Designing a nanobody against a blue copper domain

The surface this nanobody covers is a patch of loops on a blue (type 1) copper domain-containing protein from an unclassified Gemmatimonadota bacterium. Structures and outcomes here are all computed, and no affinity measurement backs them.

Target: MPLHLKRFAPWFHGAGRTSVPPAAVAGVAADVRMAIYKFGTDSVTIAAGQAVRWINDDPVEHTVTFDGTEGGSPVLPHNGTFIHRFDKPGRYTYHCTPHPFMKGVVIVK

Starting nanobody: QVQLVETGGGLVQAGGSLRLSCAASGSNFEIPEPGWFRQAPGKEREFVATIIVAGGKIYYADSVKGRFTISRDNGKNMVYLQMHSLKPEDTAIYYCAAFVYLPLSKGTDTLYWGQGTQVTVSS

Predicted complex (target, then binder):
Amino acid sequence: MPLHLKRFAPWFHGAGRTSVPPAAVAGVAADVRMAIYKFGTDSVTIAAGQAVRWINDDPVEHTVTFDGTEGGSPVLPHNGTFIHRFDKPGRYTYHCTPHPFMKGVVIVK
Amino acid sequence: QVQLVETGGGLVQAGGSLRLSCAASGSNFEIPEPGWFRQAPGKEREFVATIIVAGGKIYYADSVKGRFTISRDNGKNMVYLQMHSLKPEDTAIYYCAAFVYLPLSKGTDTLYWGQGTQVTVSS
């Protein structure tokens, strides 16, 4: 019955809804917000095995598209999120596909 | 280099209407993603509306949906913001912005901003 109790609290959605904080995502070491056509922290440093969470604050759609072979996010709508774990040390550059001037880097140690 | 010039701002009573215009000059390129942003005193700049020209998709901030309409004039590099049902909270400097794709030999893609036009909505 726990799912039914969750439906009585108006929520979900984008994490918001209640004043309860979202459950921690294991291994997420940094949040990068996309707003006003920029990655808000365009360089983040994490440890191997940790993840980064991207959150799209813009009403327009954005992506997190890695410049290497890592792939990337789907199209992220307003409030959309993308989580990616980095298992190996390295420098991982990325951009937004529809807005290639939006650039960032994850440094994994 | 692209220059954006906004016009049509002014003082208007609450419930009134204004139409902002943005003229782009300095390039023959069609602007693929023109938009409007605003900044109220003491606040950060915020998104208002954008058109993605390819496909025609339009985005609005939640605070202006149903009251503001963005449009453009095909081939004239003109972008408009029709504002209805204006509220004192809409008081801000309104900026035209455009993403402009430049050929690689001329530089990189960039986001250009106009100088802004003041909109003041009295109660």

Numbering runs sequentially along each chain, not by an antibody scheme, and swaps are always in the binder.

At the start, binder E33 in CDR1 hydrogen-bonds to target Y37 and H99. In CDR2, T50 and Y59 lie against target V60, Y59 also meets target P59, and K57 forms a salt bridge with target E61. CDR3 covers target F101, while the framework aromatics F37, F47 and W113 spread over target I36, Y37, P59 and V60. Each trial is compared with the working design, the best so far.

1. Q: What does F99I+L104D do in CDR3? A: It is predicted to be helpful and is carried forward. Binder F99 met only target F101, whereas isoleucine also reaches target Y37 and H99, so a compact branched chain may fit better among these rings. Binder position 104 has no lasting contact in either form, though its share cannot be separated.

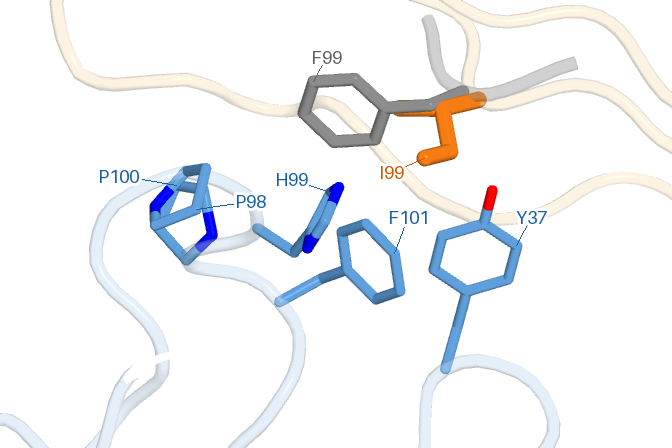
F99I beside target Y37, H99 and F101, with the old side chain gray, the new one orange and the target's residues blue. These views use one predicted model apiece and draw its polar contacts as dashes; some don't hold up in repeat predictions, and the text doesn't count them.

2. Q: How does K57F+Y59E fare in CDR2? A: The pair is predicted to be very harmful and is dropped. No reliable binding pose emerges. Binder K57 had paired with target E61, and Y59 had covered target P59 and V60. Removing a positive charge and adding a negative one near that glutamate may create repulsion.

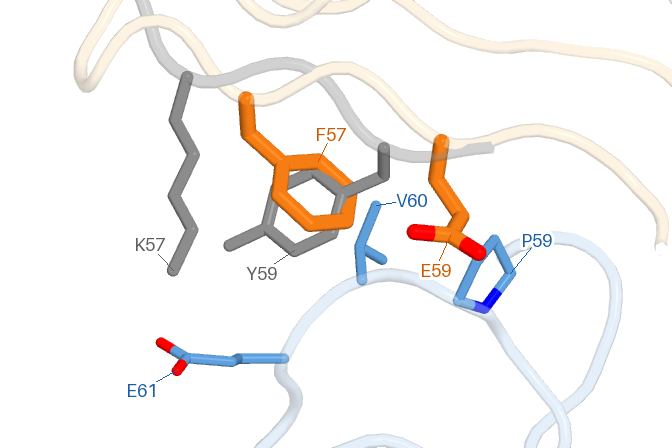
K57F+Y59E near target P59, V60 and E61.

3. Q: What follows from I99S+L111A? A: The prediction is severe harm, so the working design stands. Both CDR3 residues had rested against target Y37 and F101. Serine and alanine offer these rings far less nonpolar surface, which could explain why the binder can no longer be placed with confidence.

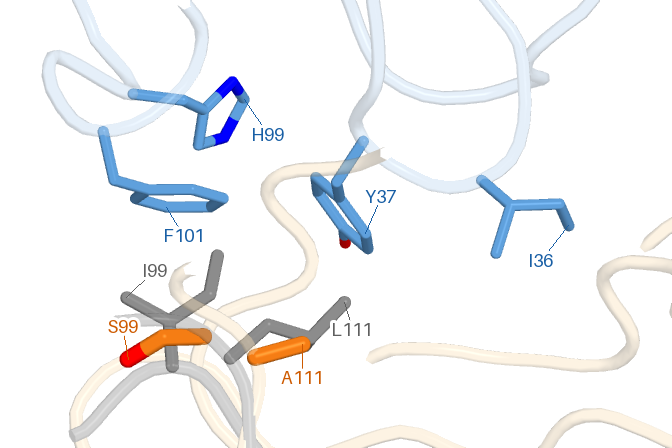
I99S+L111A, overlaid on the earlier pose, with target Y37, H99 and F101.

4. Q: And E33W+T50Y+T110W, one swap in each CDR? A: These are predicted to be very harmful and are set aside. The pose becomes uncertain. Tryptophan cannot accept the hydrogen bonds binder E33 could, and large rings may crowd the places where T50 met target V60 and T110 grazed target F101.

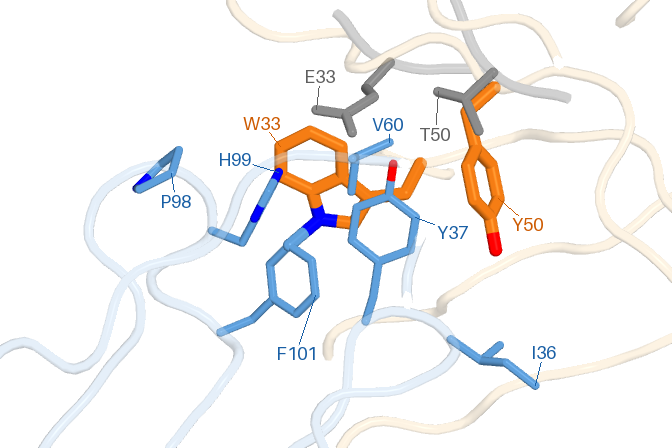
E33W+T50Y near target Y37, V60 and H99.

5. Q: What comes of E33N+T50Y+L111V? A: Predicted to be badly harmful, it is not kept, and it yields no dependable pose. Asparagine is polar but shorter than binder E33, and may miss target Y37 and H99. Valine shortens the chain that touched target Y37 and F101, while tyrosine again adds bulk by target V60.

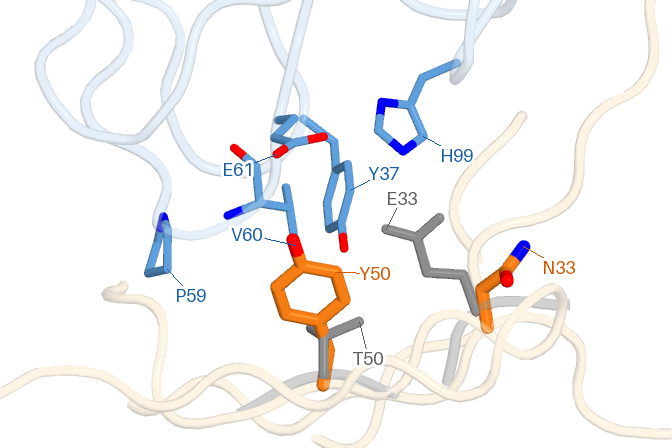
E33N+T50Y, overlaid on the earlier pose, with target Y37, V60 and H99.

6. Q: Where does E33V+K57N+Y59W lead? A: To another strongly harmful prediction, leaving the working design unchanged. Valine's side chain cannot hydrogen-bond to target Y37 or H99, asparagine cannot form a salt bridge with target E61, and tryptophan enlarges the ring over target P59 and V60. Any of these could account for the unresolved pose.

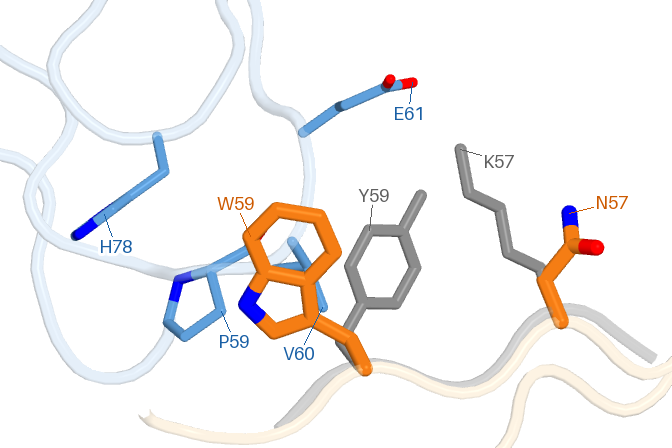
K57N+Y59W, overlaid on the earlier pose, with target P59, V60 and E61.

7. Q: What is the effect of P34M+T108E+T110Q? A: The set is predicted to be helpful and joins the working design. In CDR3, T108 had no stable partner, but the longer, negative glutamate forms a salt bridge with target K103, a possible source of the gain. Binder Q110 only brushes target F101, as threonine did, and position 34 in CDR1 still makes no regular contact. Binder T50 loses its contact with target V60.

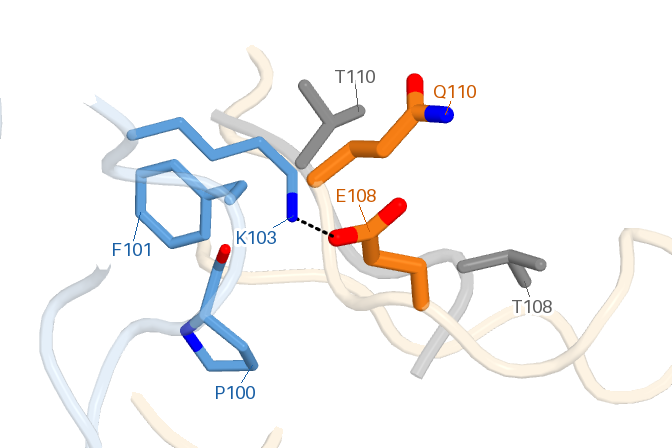
T108E+T110Q near target P100, F101 and K103.

8. Q: How about E33D+Y59K+L111E? A: Serious harm is predicted, and the variant, which has no trustworthy pose, is discarded. Aspartate keeps binder E33's charge but may fall short of target Y37 and H99. The other swaps put charges where binder Y59 and L111 had covered largely nonpolar surface, at target P59 and V60 and at target Y37 and F101.

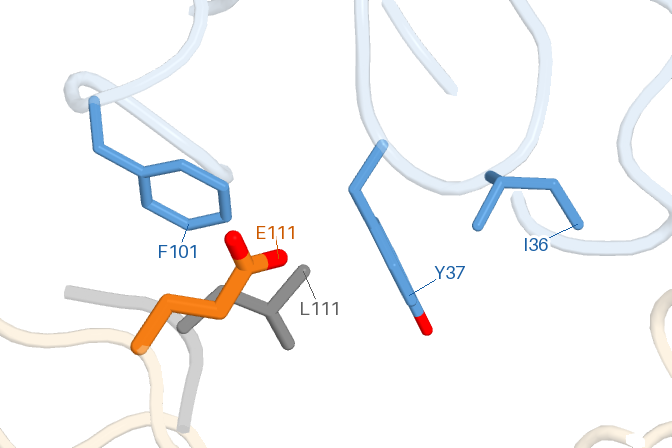
L111E, overlaid on the earlier pose, with target I36, Y37 and F101.

9. Q: What happens with I52K+Y101E? A: This pair is predicted to be helpful and is adopted. In CDR2, I52 had no persistent contact, while lysine just reaches target V60 and E61, where a positive charge plausibly suits the glutamate. Binder Y59 gains a hydrogen bond to target E61, and binder F47 settles against target Y37. Binder E33 keeps its hydrogen bonds but no longer leans on that ring. Binder position 101, in CDR3, has no lasting contact before or after.

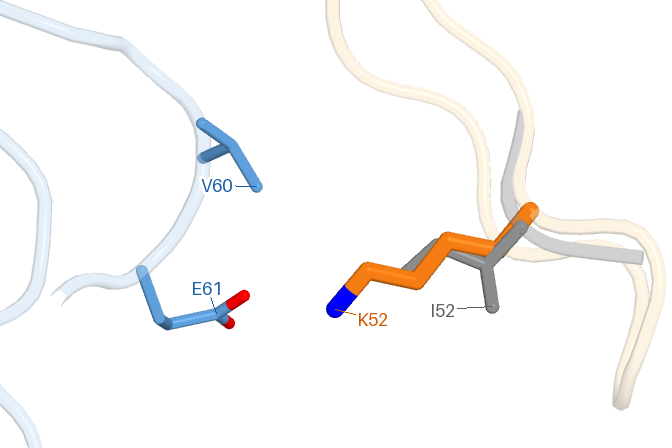
I52K beside target V60 and E61.

10. Q: What does E33Y+K52R+D109A bring? A: It is predicted to be highly harmful and goes no further. No convincing pose remains. Arginine preserves the charge near target E61, and binder D109 was by now only skimming target P100 and F101. That makes the loss of binder E33, the partner of target Y37 and H99, the likeliest cause, though it is not isolated.

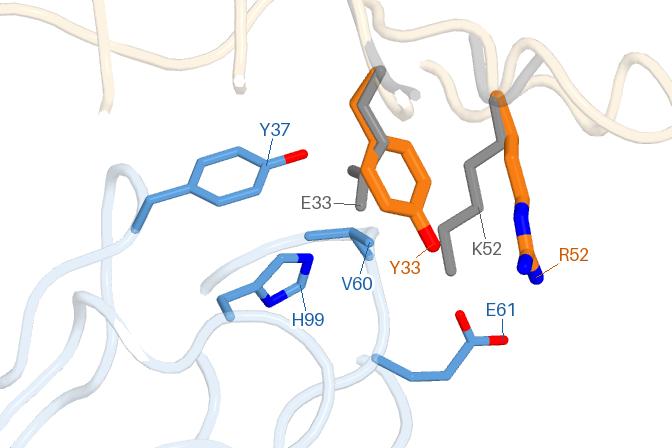
E33Y+K52R, overlaid on the earlier pose, with target Y37, V60, E61 and H99.

11. Q: How does E30R+P32Y+D109P turn out? A: Helpful, by prediction, and it becomes the working design. Where binder D109 made glancing contact, proline sits against target P100, and binder E108 now does too. A rigid, nonpolar ring may suit that spot and steady CDR3. Binder F47 leaves target Y37. The CDR1 positions 30 and 32 have no stable contacts either way, so contacts cannot explain any part they play.

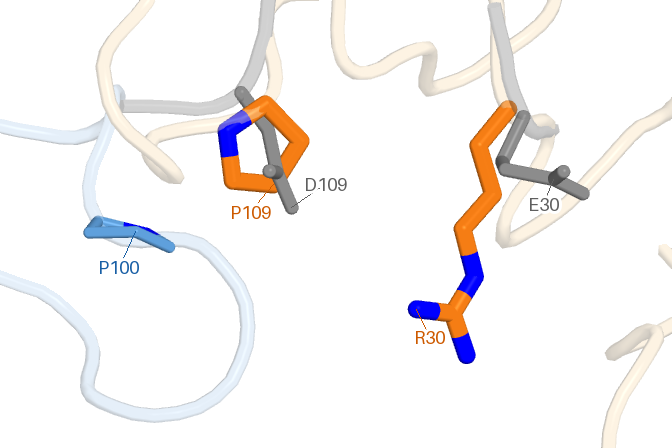
E30R+D109P with target P100, the old binder overlaid on the new pose.

12. Q: What about E33R+K52I+L111K? A: The combination is predicted to be very harmful and is rejected, with the pose left in doubt. Binder K52, which by now forms a salt bridge with target E61, loses its charge. Arginine reverses the charge facing target Y37 and H99, and lysine adds one against target Y37 and F101, probably a poor substitute for leucine.

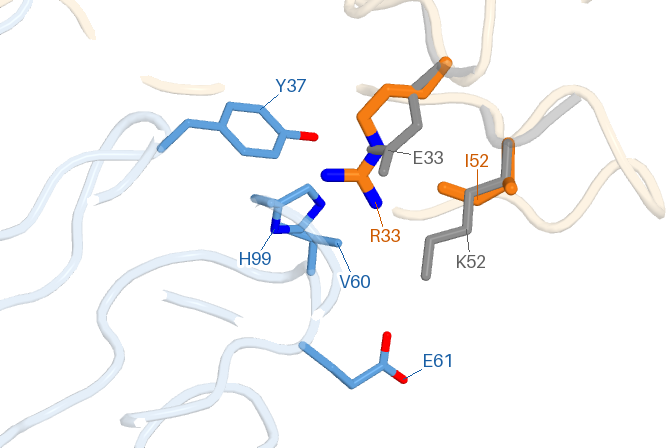
E33R+K52I, overlaid on the earlier pose, with target Y37, V60, E61 and H99.

13. Q: What results from T50I+Y59K+P109V? A: Great harm is predicted, so it is not retained. The pose shifts. Binder I50 meets target V60, where threonine only grazed target Y37, and binder V109 adds target F101 to its P100 contact. But binder K59 keeps only target P59, giving up V60 and the hydrogen bond to E61. Binder K52 and K57 lose their salt bridges, and binder E108 leaves target P100. The new nonpolar contacts seem not to make up for the network around target E61.

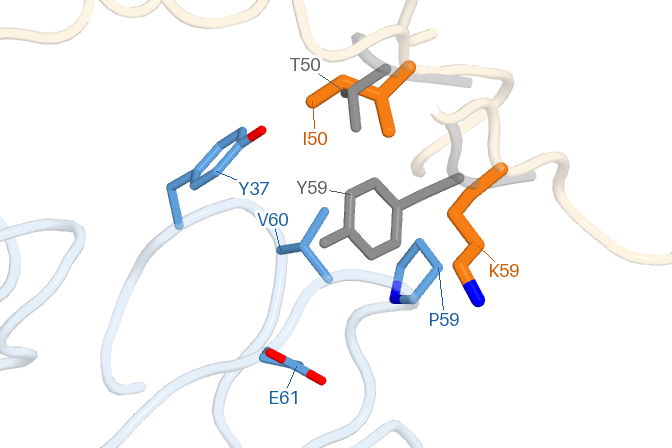
T50I+Y59K near target Y37, P59, V60 and E61.

14. Q: How does E33H+T50Y+L111Y compare? A: It is predicted to be severely harmful and is left behind, lacking a credible pose. All the new side chains are rings near target Y37, which may be too crowded for them. Histidine also removes the carboxylate that bonded to target Y37 and H99, and tyrosine may overfill binder L111's place beside target F101.

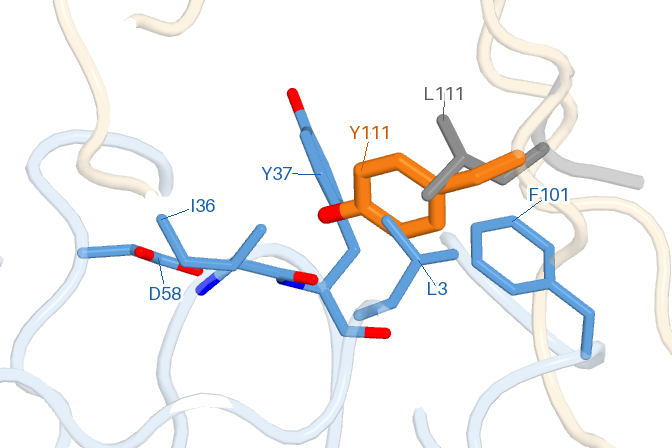
L111Y, overlaid on the earlier pose, with target I36, Y37 and F101.

15. Q: What does I99V+E108T change? A: It is predicted to be harmless but no better, so the working design stays. Valine touches target Y37 and F101, as isoleucine did. Threonine keeps the contact with target P100 but loses the salt bridge to target K103, suggesting that bridge is dispensable here. Binder F47 regains target Y37 as binder L111 loses it.

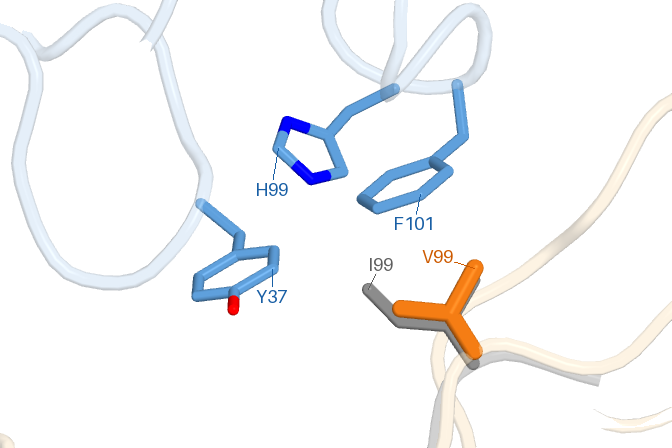
I99V beside target Y37, H99 and F101.

16. Q: What is the outcome of K52S+Y59F? A: The pair is predicted to be very harmful and is not taken up. The binder's placement becomes uncertain. Phenylalanine keeps a ring for target P59 and V60 but lacks tyrosine's hydroxyl, and serine lacks lysine's charge. Both swaps remove a polar link to target E61, which points to that residue as an anchor.

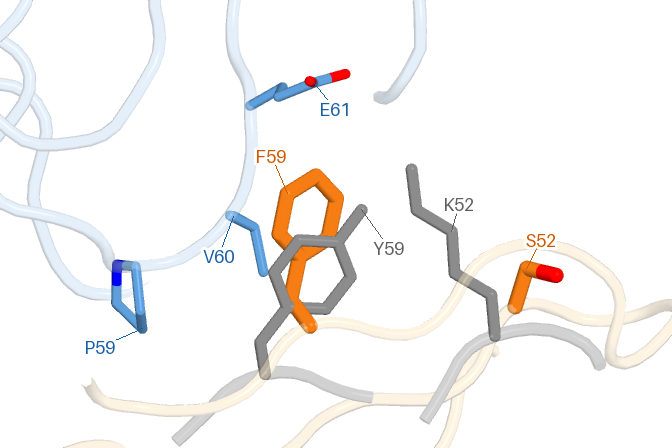
K52S+Y59F near target P59, V60 and E61.

The best design overall comes from trial 11 and carries E30R+P32Y+P34M+I52K+F99I+Y101E+L104D+T108E+D109P+T110Q. It is predicted to bind far better than the start, with a confidently modelled interface.

Final nanobody: QVQLVETGGGLVQAGGSLRLSCAASGSNFRIYEMGWFRQAPGKEREFVATIKVAGGKIYYADSVKGRFTISRDNGKNMVYLQMHSLKPEDTAIYYCAAIVELPDSKGEPQLYWGQGTQVTVSS

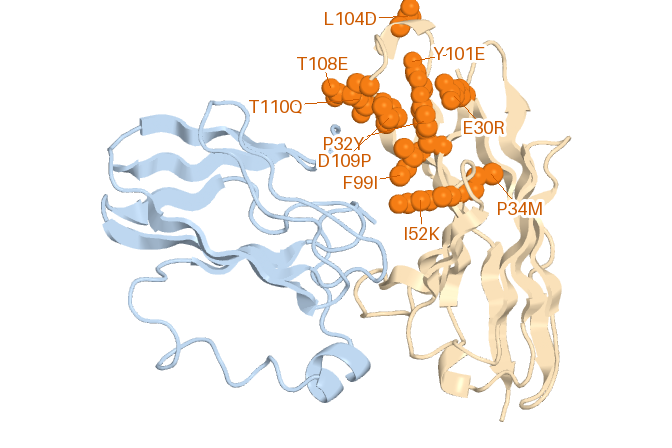
The whole final complex, with the target pale blue, the binder pale orange and side chains that differ from the start as orange spheres.

What does this target want? Since swaps always came in groups, single-position preferences are inferences. The predictions favor glutamate at binder 33 for target Y37 and H99, and lysines at binder 52 and 57 with tyrosine at 59 around target E61, the ring also covering target P59 and V60. For target Y37 and F101, they favor branched nonpolar chains: isoleucine or valine at binder 99 and leucine at 111. Binder proline 109 suits target P100, while binder 108 tolerates glutamate or threonine. The untested framework residues complete the interface, with binder F37 and W113 at target I36, binder F47 at target P59 and V60, and binder E44 at target K6.

The predictions disfavor stripping polar partners from target E61, putting tiny or charged side chains against its Y37 and F101 rings, and enlarging binder T50. Every variant that replaced binder E33, Y59 or L111 is predicted to be far worse, even when that replacement was conservative.